# Side-chain swaps in a minibinder against a peroxiredoxin

The target was a peroxiredoxin from Micrococcaceae.

Target sequence: MVTGSSLPAPAAGQHAPAFALSNQYGELIESSAMGEDAFFLVFYPFAFSAVCGSELEELQKIHSEFTAQGVRILGISVDHKFALRTYAEQIHCGFDLLADFWPHGAVAKRYGAFNLESGAATRNTFLIQGERIIDSFSSPIHQARAITRYRQALELLK

Starting binder sequence: DKEIEEIIRNLKLHIEALINLINEYEEVRNEIKRKGSKDKEEYLFYLGIDIGRPMALIEKTYNKLIKKINQ

Modelled complex:
């Protein structure tokens, strides 16, 4: 597995880089423990930004659509778990927020989702199943990813 | 007033995050001093940057509270 920041984002059909990160509560979340369960890995720059807040709140509003199909949502940023815990409680987020805090942005770098100038994650989303990328999409840093795109990705699992 | 209650709740959350981050900062700093854990110096640097975020959010949230009280 290559960990350098110069890697391109993995494309659909390619292997999803492994990760093992703490969520906002200090629980270890490992990609290897997902088995054949599908999940969205949703990179975002920082907790508490206006764009990130509205994105994650919108995902929380439709979270039941994902869980009804057995699909998890995992948010991921470079924030420390204590910041993520506060953030999740502030926006009433019911899904896991992973702390890619140390080594700083290491998982984001492996996914080609790390901005070297800002030192933060980009807005890339990956749908992963069986250690493979099923779908991926992104938006510019100032623009929220559309809920309809998440629903389109979810249709690929049917 | 539910709006004021939510502002106070958010203020408390940011203060809790700040305290927890400062406590961890002290723990790691003391470890570096005692053991010379050079690999943890970069960790401490990023932890220090993260302390700045709840500090900024405390100020922003306090300003919201004062603005609401003065209406």
């Amino acid at each position: 597995m290559v960990t350098g920041s110069s890697l391109p984002a993995p494309a659909a059909g390619q292997h999803a880089p492994a990760f093992a990160l703490s969520n906002q509560y200090g629980e270890l979340i490992e990609s290897s423990a997902m088995g054949e369960d599908a999940f969205f890995l949703v990179f975002y720059p920082f907790a508490f930004s206006a764009v990130c807040g509205s994105e994650l709140e919108e995902l929380q509003k439709i979270h039941s659509e994902f869980t009804a199909q057995g699909v998890r949502i995992l948010g991921i940023s470079v924030d420390h778990k204590f910041a993520l815990r506060t953030y999740a409680e502030q926006i009433h987020c019911g899904f896991d927020l992973l702390a890619d805090f140390w080594p700083h942005g290491a998982v984001a770098k492996r996914y080609g989702a790390f901005n070297l100038e800002s030192g933060a994650a980009t807005r890339n989303t990956f749908l992963i199943q069986g250690e493979r990328i099923i779908d991926s999409f992104s938006s510019p840093i100032h623009q929220a990813r559309a809920i309809t795109r998440y629903r389109q990705a979810l249709e690929l699992l049917k | 007033d539910k709006e004021i209650e939510e502002i106070i709740r958010n203020l408390k959350l940011h203060i809790e995050a700040l305290i927890n981050l400062i406590n961890e900062y002290e723990e790691v700093r003391n470890e570096i001093k005692r053991k010379g854990s050079k690999d943890k110096e970069e960790y401490l640097f990023y932890l220090g940057i993260d302390i700045g975020r709840p500090m900024a959010l405390i100020e922003k949230t306090y300003n919201k509270l004062i603005k609401k009280i003065n209406q």

All structures and changes in binding described here came from computation, not from experiment.

(1) Under E42M and Y46V together, the predicted interface became neither stronger nor weaker. In the binder's second helix, E42 had rested on target W102, and Y46 on target F101, W102 and H104. The variant could not be placed reliably on the target, so it was doubtful evidence that those contacts were dispensable. The starting design remained the parent sequence.

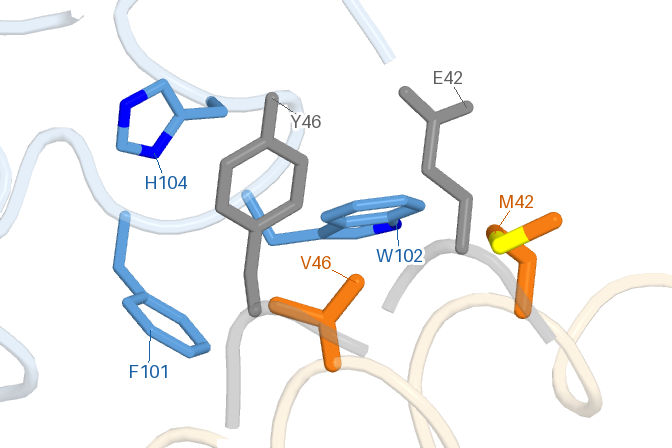
Y46V and E42M beside target F101, W102 and H104, with old side chains in gray, new ones in orange and target residues in blue. Dashes in these pictures mark polar contacts in a single prediction; the text follows the consensus of the predictions, so the two can differ.

(2) D50E yielded a binder predicted to grip the target more firmly than the parent sequence did. In the second helix, D50 had touched target F101 and hydrogen-bonded to the backbone of target H80. E50 kept the F101 contact and traded the bond for packing against H80, still lying near the like charge of target D79. Its extra methylene probably allowed a closer fit. This variant became the parent sequence.

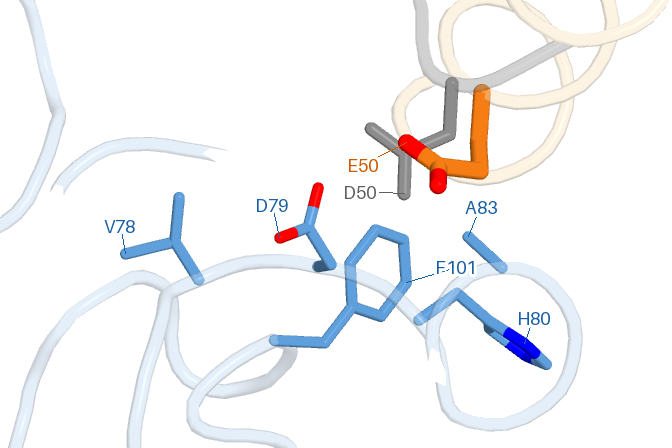
D50E with target D79, H80 and F101.

(3) Predicted binding under E24K was severely impaired. E24, in the first helix, had hydrogen-bonded to target H80, and the variant had no dependable bound position. Lysine cannot accept a hydrogen bond as a carboxylate does, which may explain the loss.

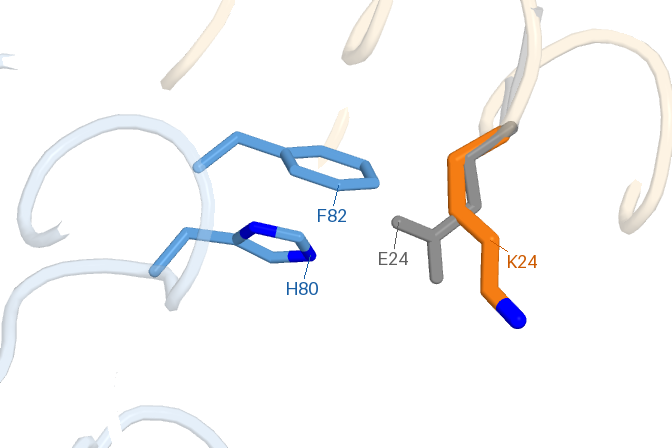
E24K overlaid on the earlier design's pose, with target H80 and F82.

(4) Under E50K, the modelled interface became much weaker. A positive charge might have seemed a good match for target D79, but E50 had also packed against target H80 and F101, and no reliable arrangement emerged with lysine. The fit of glutamate apparently mattered more than relief of the nearby repulsion.

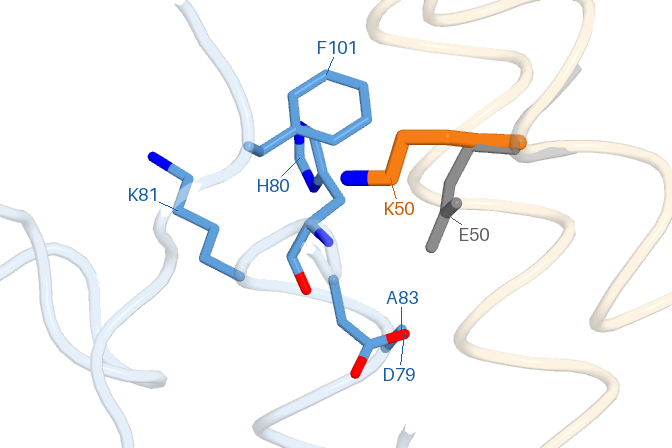
E50K overlaid on the earlier design's pose, with target D79, H80, K81 and F101.

(5) N10S with L57Y yielded a binder expected to hold the target about as firmly as the parent sequence. Binder position 10 went from packing against target Q90 to hydrogen-bonding with it, while tyrosine at 57 lay on target F48 as leucine had. Both positions kept their partners, and neither swap was carried forward.

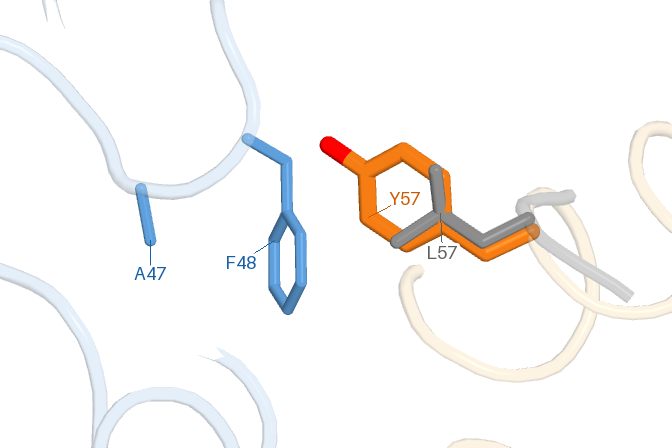
L57Y with target A47 and F48.

(6) Computed binding under E50R was sharply impaired. The packing of E50 on target H80 and F101 gave way to an uncertain placement of the binder. With lysine and arginine both faring badly, the site appeared to disfavor long, positive side chains despite the adjacent target D79.

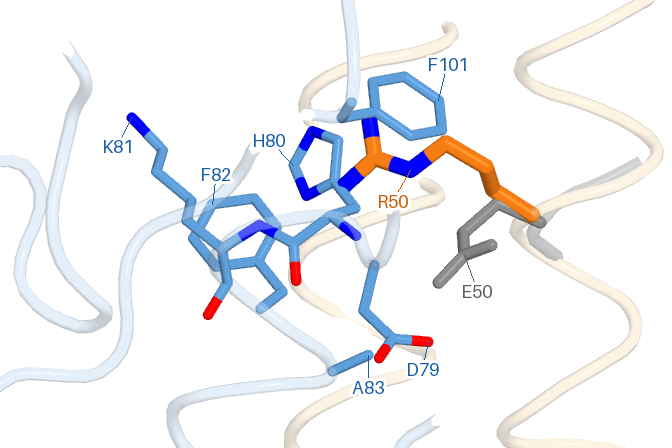
E50R overlaid on the earlier design's pose, with target D79, H80, K81 and F101.

(7) Under R9I, the predicted strength of the interface stayed about the same. R9, in the first helix, had hydrogen-bonded to the backbone of target E89, whereas isoleucine made no lasting contact. That bond therefore seemed to contribute little. The parent sequence kept R9.

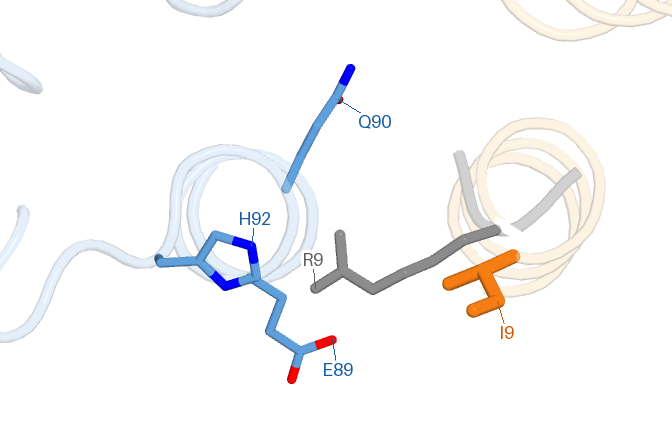
R9I with target E89, Q90 and H92.

(8) L13I with E42P yielded a binder predicted to grip far less firmly than the parent sequence. Binder L13 had leaned on target E89 and bonded through its backbone to target T86, while binder E42 had touched target W102. The new contacts could not be established. Proline and β-branched isoleucine can both destabilize a helix, but their effects were not separated.

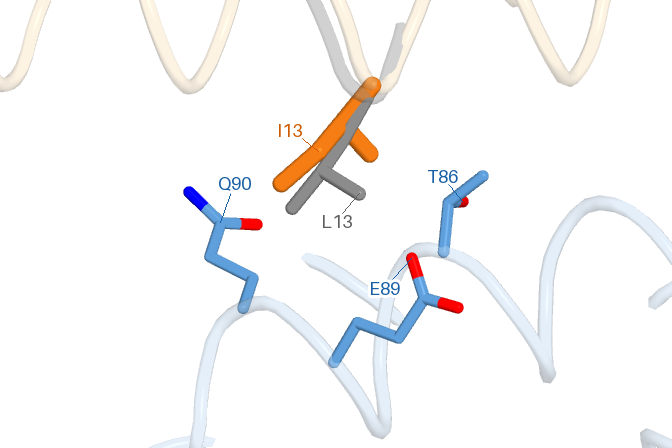
L13I with target T86, E89 and Q90.

(9) Modelled binding under L13A was greatly impaired, and no trustworthy complex emerged. Alanine could in principle keep the backbone bond to target T86, but it offers much less surface to target E89. Lost packing was a plausible cause, at least in this sequence context.

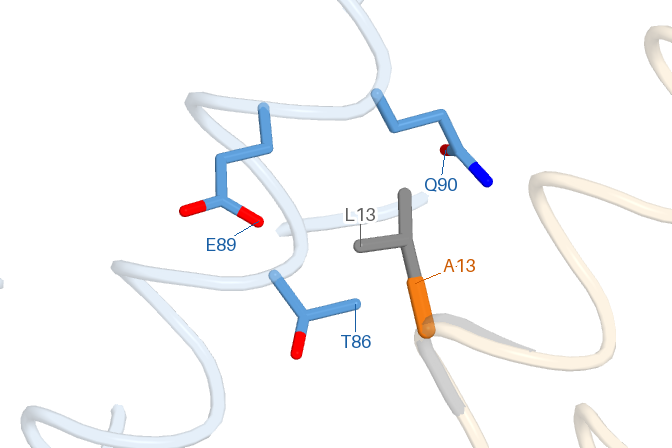
L13A overlaid on the earlier design's pose, with target T86, E89 and Q90.

(10) Under L13A combined with R53M, the computed interface was about as strong as before. Binder A13 kept the backbone bond to target T86 but lost the packing on target E89. In the second helix, M53 gave up the salt bridge to target D79 and lay against target F46 as well as F48. Binder E6 gained a hydrogen bond to target H92, binder H14 left target F48 and bonded to T86, and binder R9 lost its bond to target E89. Since L13A alone had fared badly, R53M appeared to compensate, perhaps through this rearrangement. The parent sequence was retained.

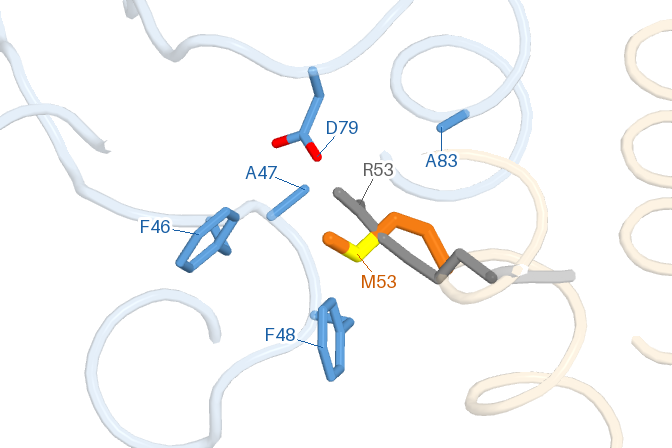
R53M with target F46, F48 and D79.

(11) H14D yielded a binder predicted to grip about as firmly as the parent sequence. H14, in the first helix, had rested on target F48, and aspartate instead hydrogen-bonded to target Q90. The exchange seemed roughly even and was not adopted.

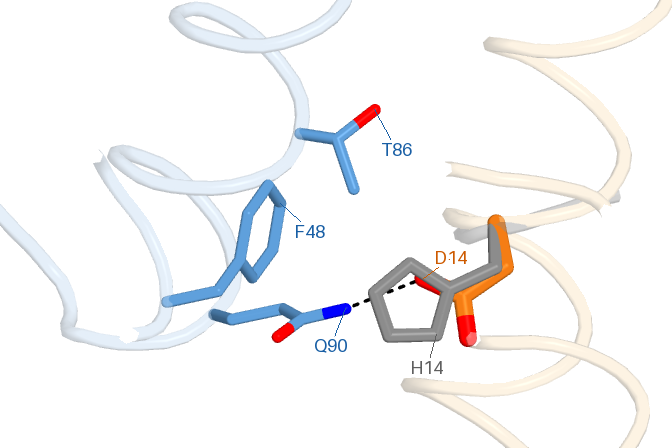
H14D with target F48, T86 and Q90.

(12) Predicted binding under Y43G and Y46L was heavily impaired. Both tyrosines had covered target F101 and W102, with Y46 also reaching target H104, and the variant had no well-defined position. Removing two rings from this aromatic patch probably cost substantial packing, and glycine may have loosened the helix, but neither swap could be singled out.

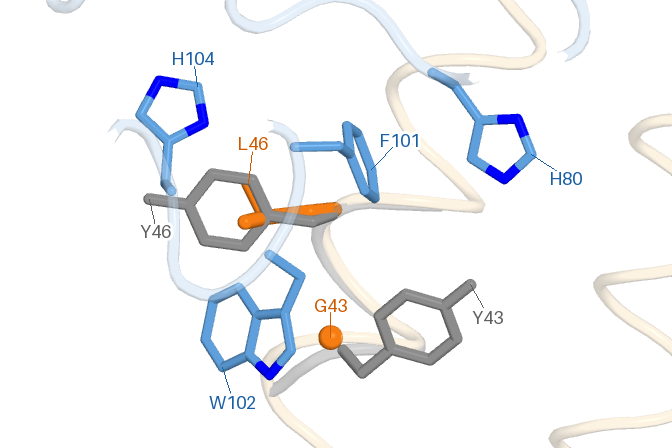
Y46L and Y43G with target H80, F101, W102 and H104.

(13) Under L21K, the interface was predicted to become much weaker. L21, in the first helix, had sat against the rings of target H80 and F82, and the variant could not be positioned with confidence. A charged group was probably costly at this largely nonpolar contact.

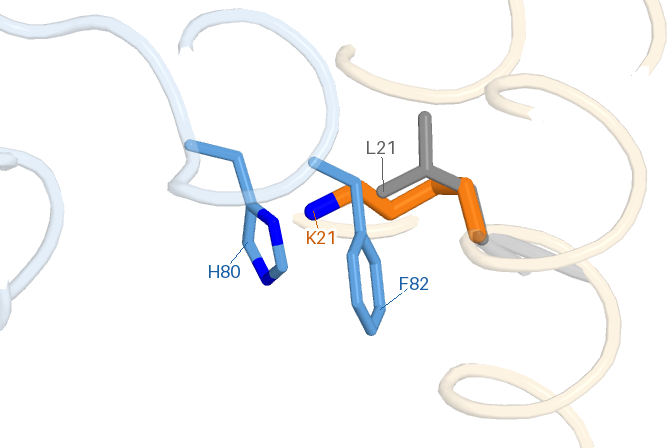
L21K overlaid on the earlier design's pose, with target H80 and F82.

(14) L47N yielded a binder with a far looser predicted grip than the parent sequence. L47, in the second helix, had pressed on target F101, while the contacts of asparagine remained uncertain. A small polar amide was presumably a poor partner for the phenyl ring.

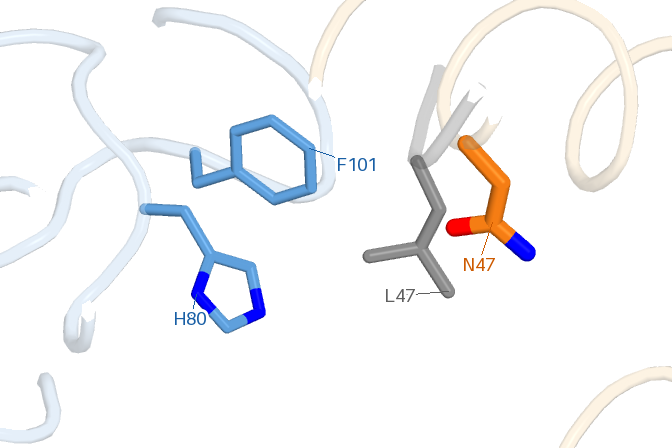
L47N overlaid on the earlier design's pose, with target H80 and F101.

(15) Computed binding under L13Q was impaired. No dependable structure showed whether the contacts of L13 with target T86 and E89 survived. The loss was milder than with L13A alone, suggesting that glutamine's bulk partly stood in for leucine's nonpolar surface.

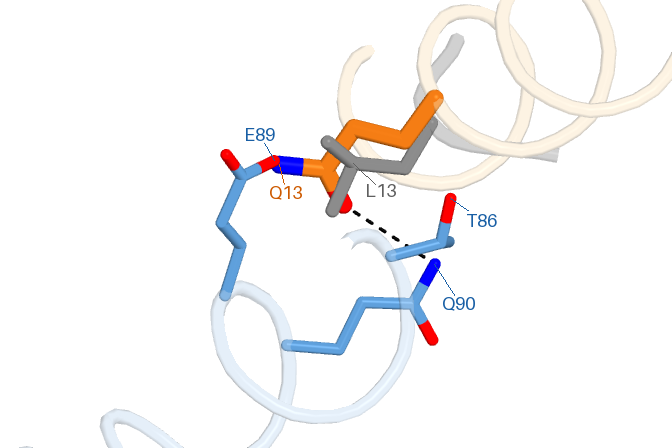
L13Q with target T86, E89 and Q90.

(16) Under N20G, the modelled interface became neither stronger nor weaker. N20, in the first helix, had lain against target F82. Glycine only grazed that ring, but binder A17 now packed against it, possibly making up the difference. The swap was not kept.

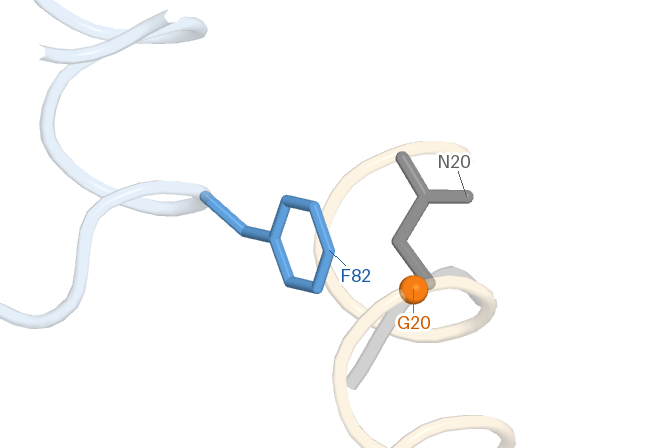
N20G with target F82.

(17) P54V with L57I yielded a binder predicted to grip far more firmly than the parent sequence. P54 had made no consistent target contact, and valine only brushed target A83. Isoleucine at 57 stayed on target F48. Elsewhere, binder E50 gained packing on target D79, and binder R53 on target F46. Replacing proline may have regularized the second helix and seated it better, although neither swap was tested alone. Both entered the parent sequence.

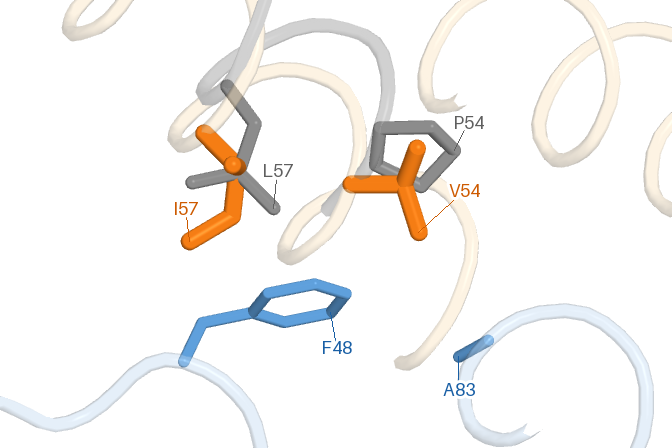
L57I and P54V with target F48 and A83.

(18) Predicted binding under L21T was impaired. Leucine had packed against target H80 and F82, whereas threonine lost H80 and scarcely reached F82. Binder L13, A17 and E50 gained packing on target T86, F82 and F101, respectively, while E50 lost its packing on target D79. These shifts apparently did not replace a large nonpolar side chain at 21.

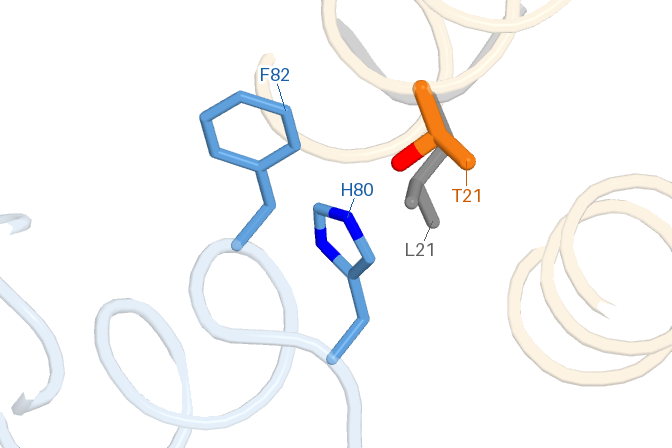
L21T with target H80 and F82.

(19) Under H14E, the predicted interface became much stronger. In the current parent sequence, H14 had touched target F48 and T86 and hydrogen-bonded to target Q90. Glutamate kept only the Q90 bond, while binder N10 gained a backbone bond to Q90 and binder E50 packed on target F101. These modest changes did not fully explain so large a gain. Aspartate had also bonded to Q90, without benefit, but in an earlier parent sequence, so either length or context could have made the difference. H14E was carried forward.

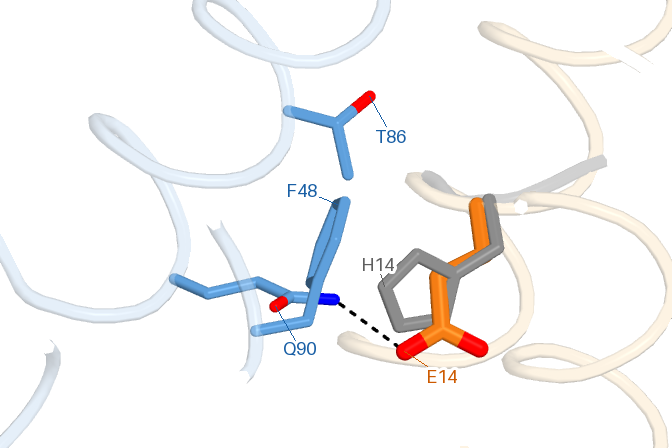
H14E with target F48, T86 and Q90.

The best design overall was variant 19, which carried H14E, D50E, P54V and L57I. It was predicted to bind far better than the starting design, and its interface was modelled with confidence.

Final binder sequence: DKEIEEIIRNLKLEIEALINLINEYEEVRNEIKRKGSKDKEEYLFYLGIEIGRVMAIIEKTYNKLIKKINQ

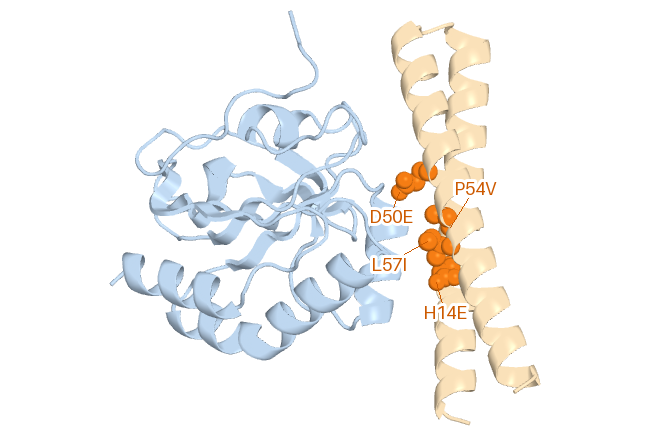
The whole final complex, with the target in pale blue, the binder in pale orange and side chains that differ from the start as orange spheres.

The predictions favored a binder that covered the target's aromatic residues with sizable hydrophobic side chains. Binder Y43 and Y46 lay over target F101 and W102, binder L47 on target F101, and binder L21 on target H80 and F82. At binder position 13, beside target T86, E89 and Q90, leucine was preferred, with alanine tolerated only alongside R53M. In the second helix, valine at 54 together with isoleucine at 57, the latter on target F48, was strongly favored over proline and leucine.

The favored polar contacts came from three binder glutamates: E14 bonded to target Q90, E24 bonded to target H80, and E50 set against target H80 and F101. Binder positions 9, 10 and 20 were more forgiving of the swaps tried. The predictions argued against positive charge at binder position 24 or 50, even with target D79 near the latter, and against polar or charged replacements for the leucines at 13, 21 and 47. They also disfavored removing both interface tyrosines at once and, less certainly because those swaps came in pairs, having proline within the second helix.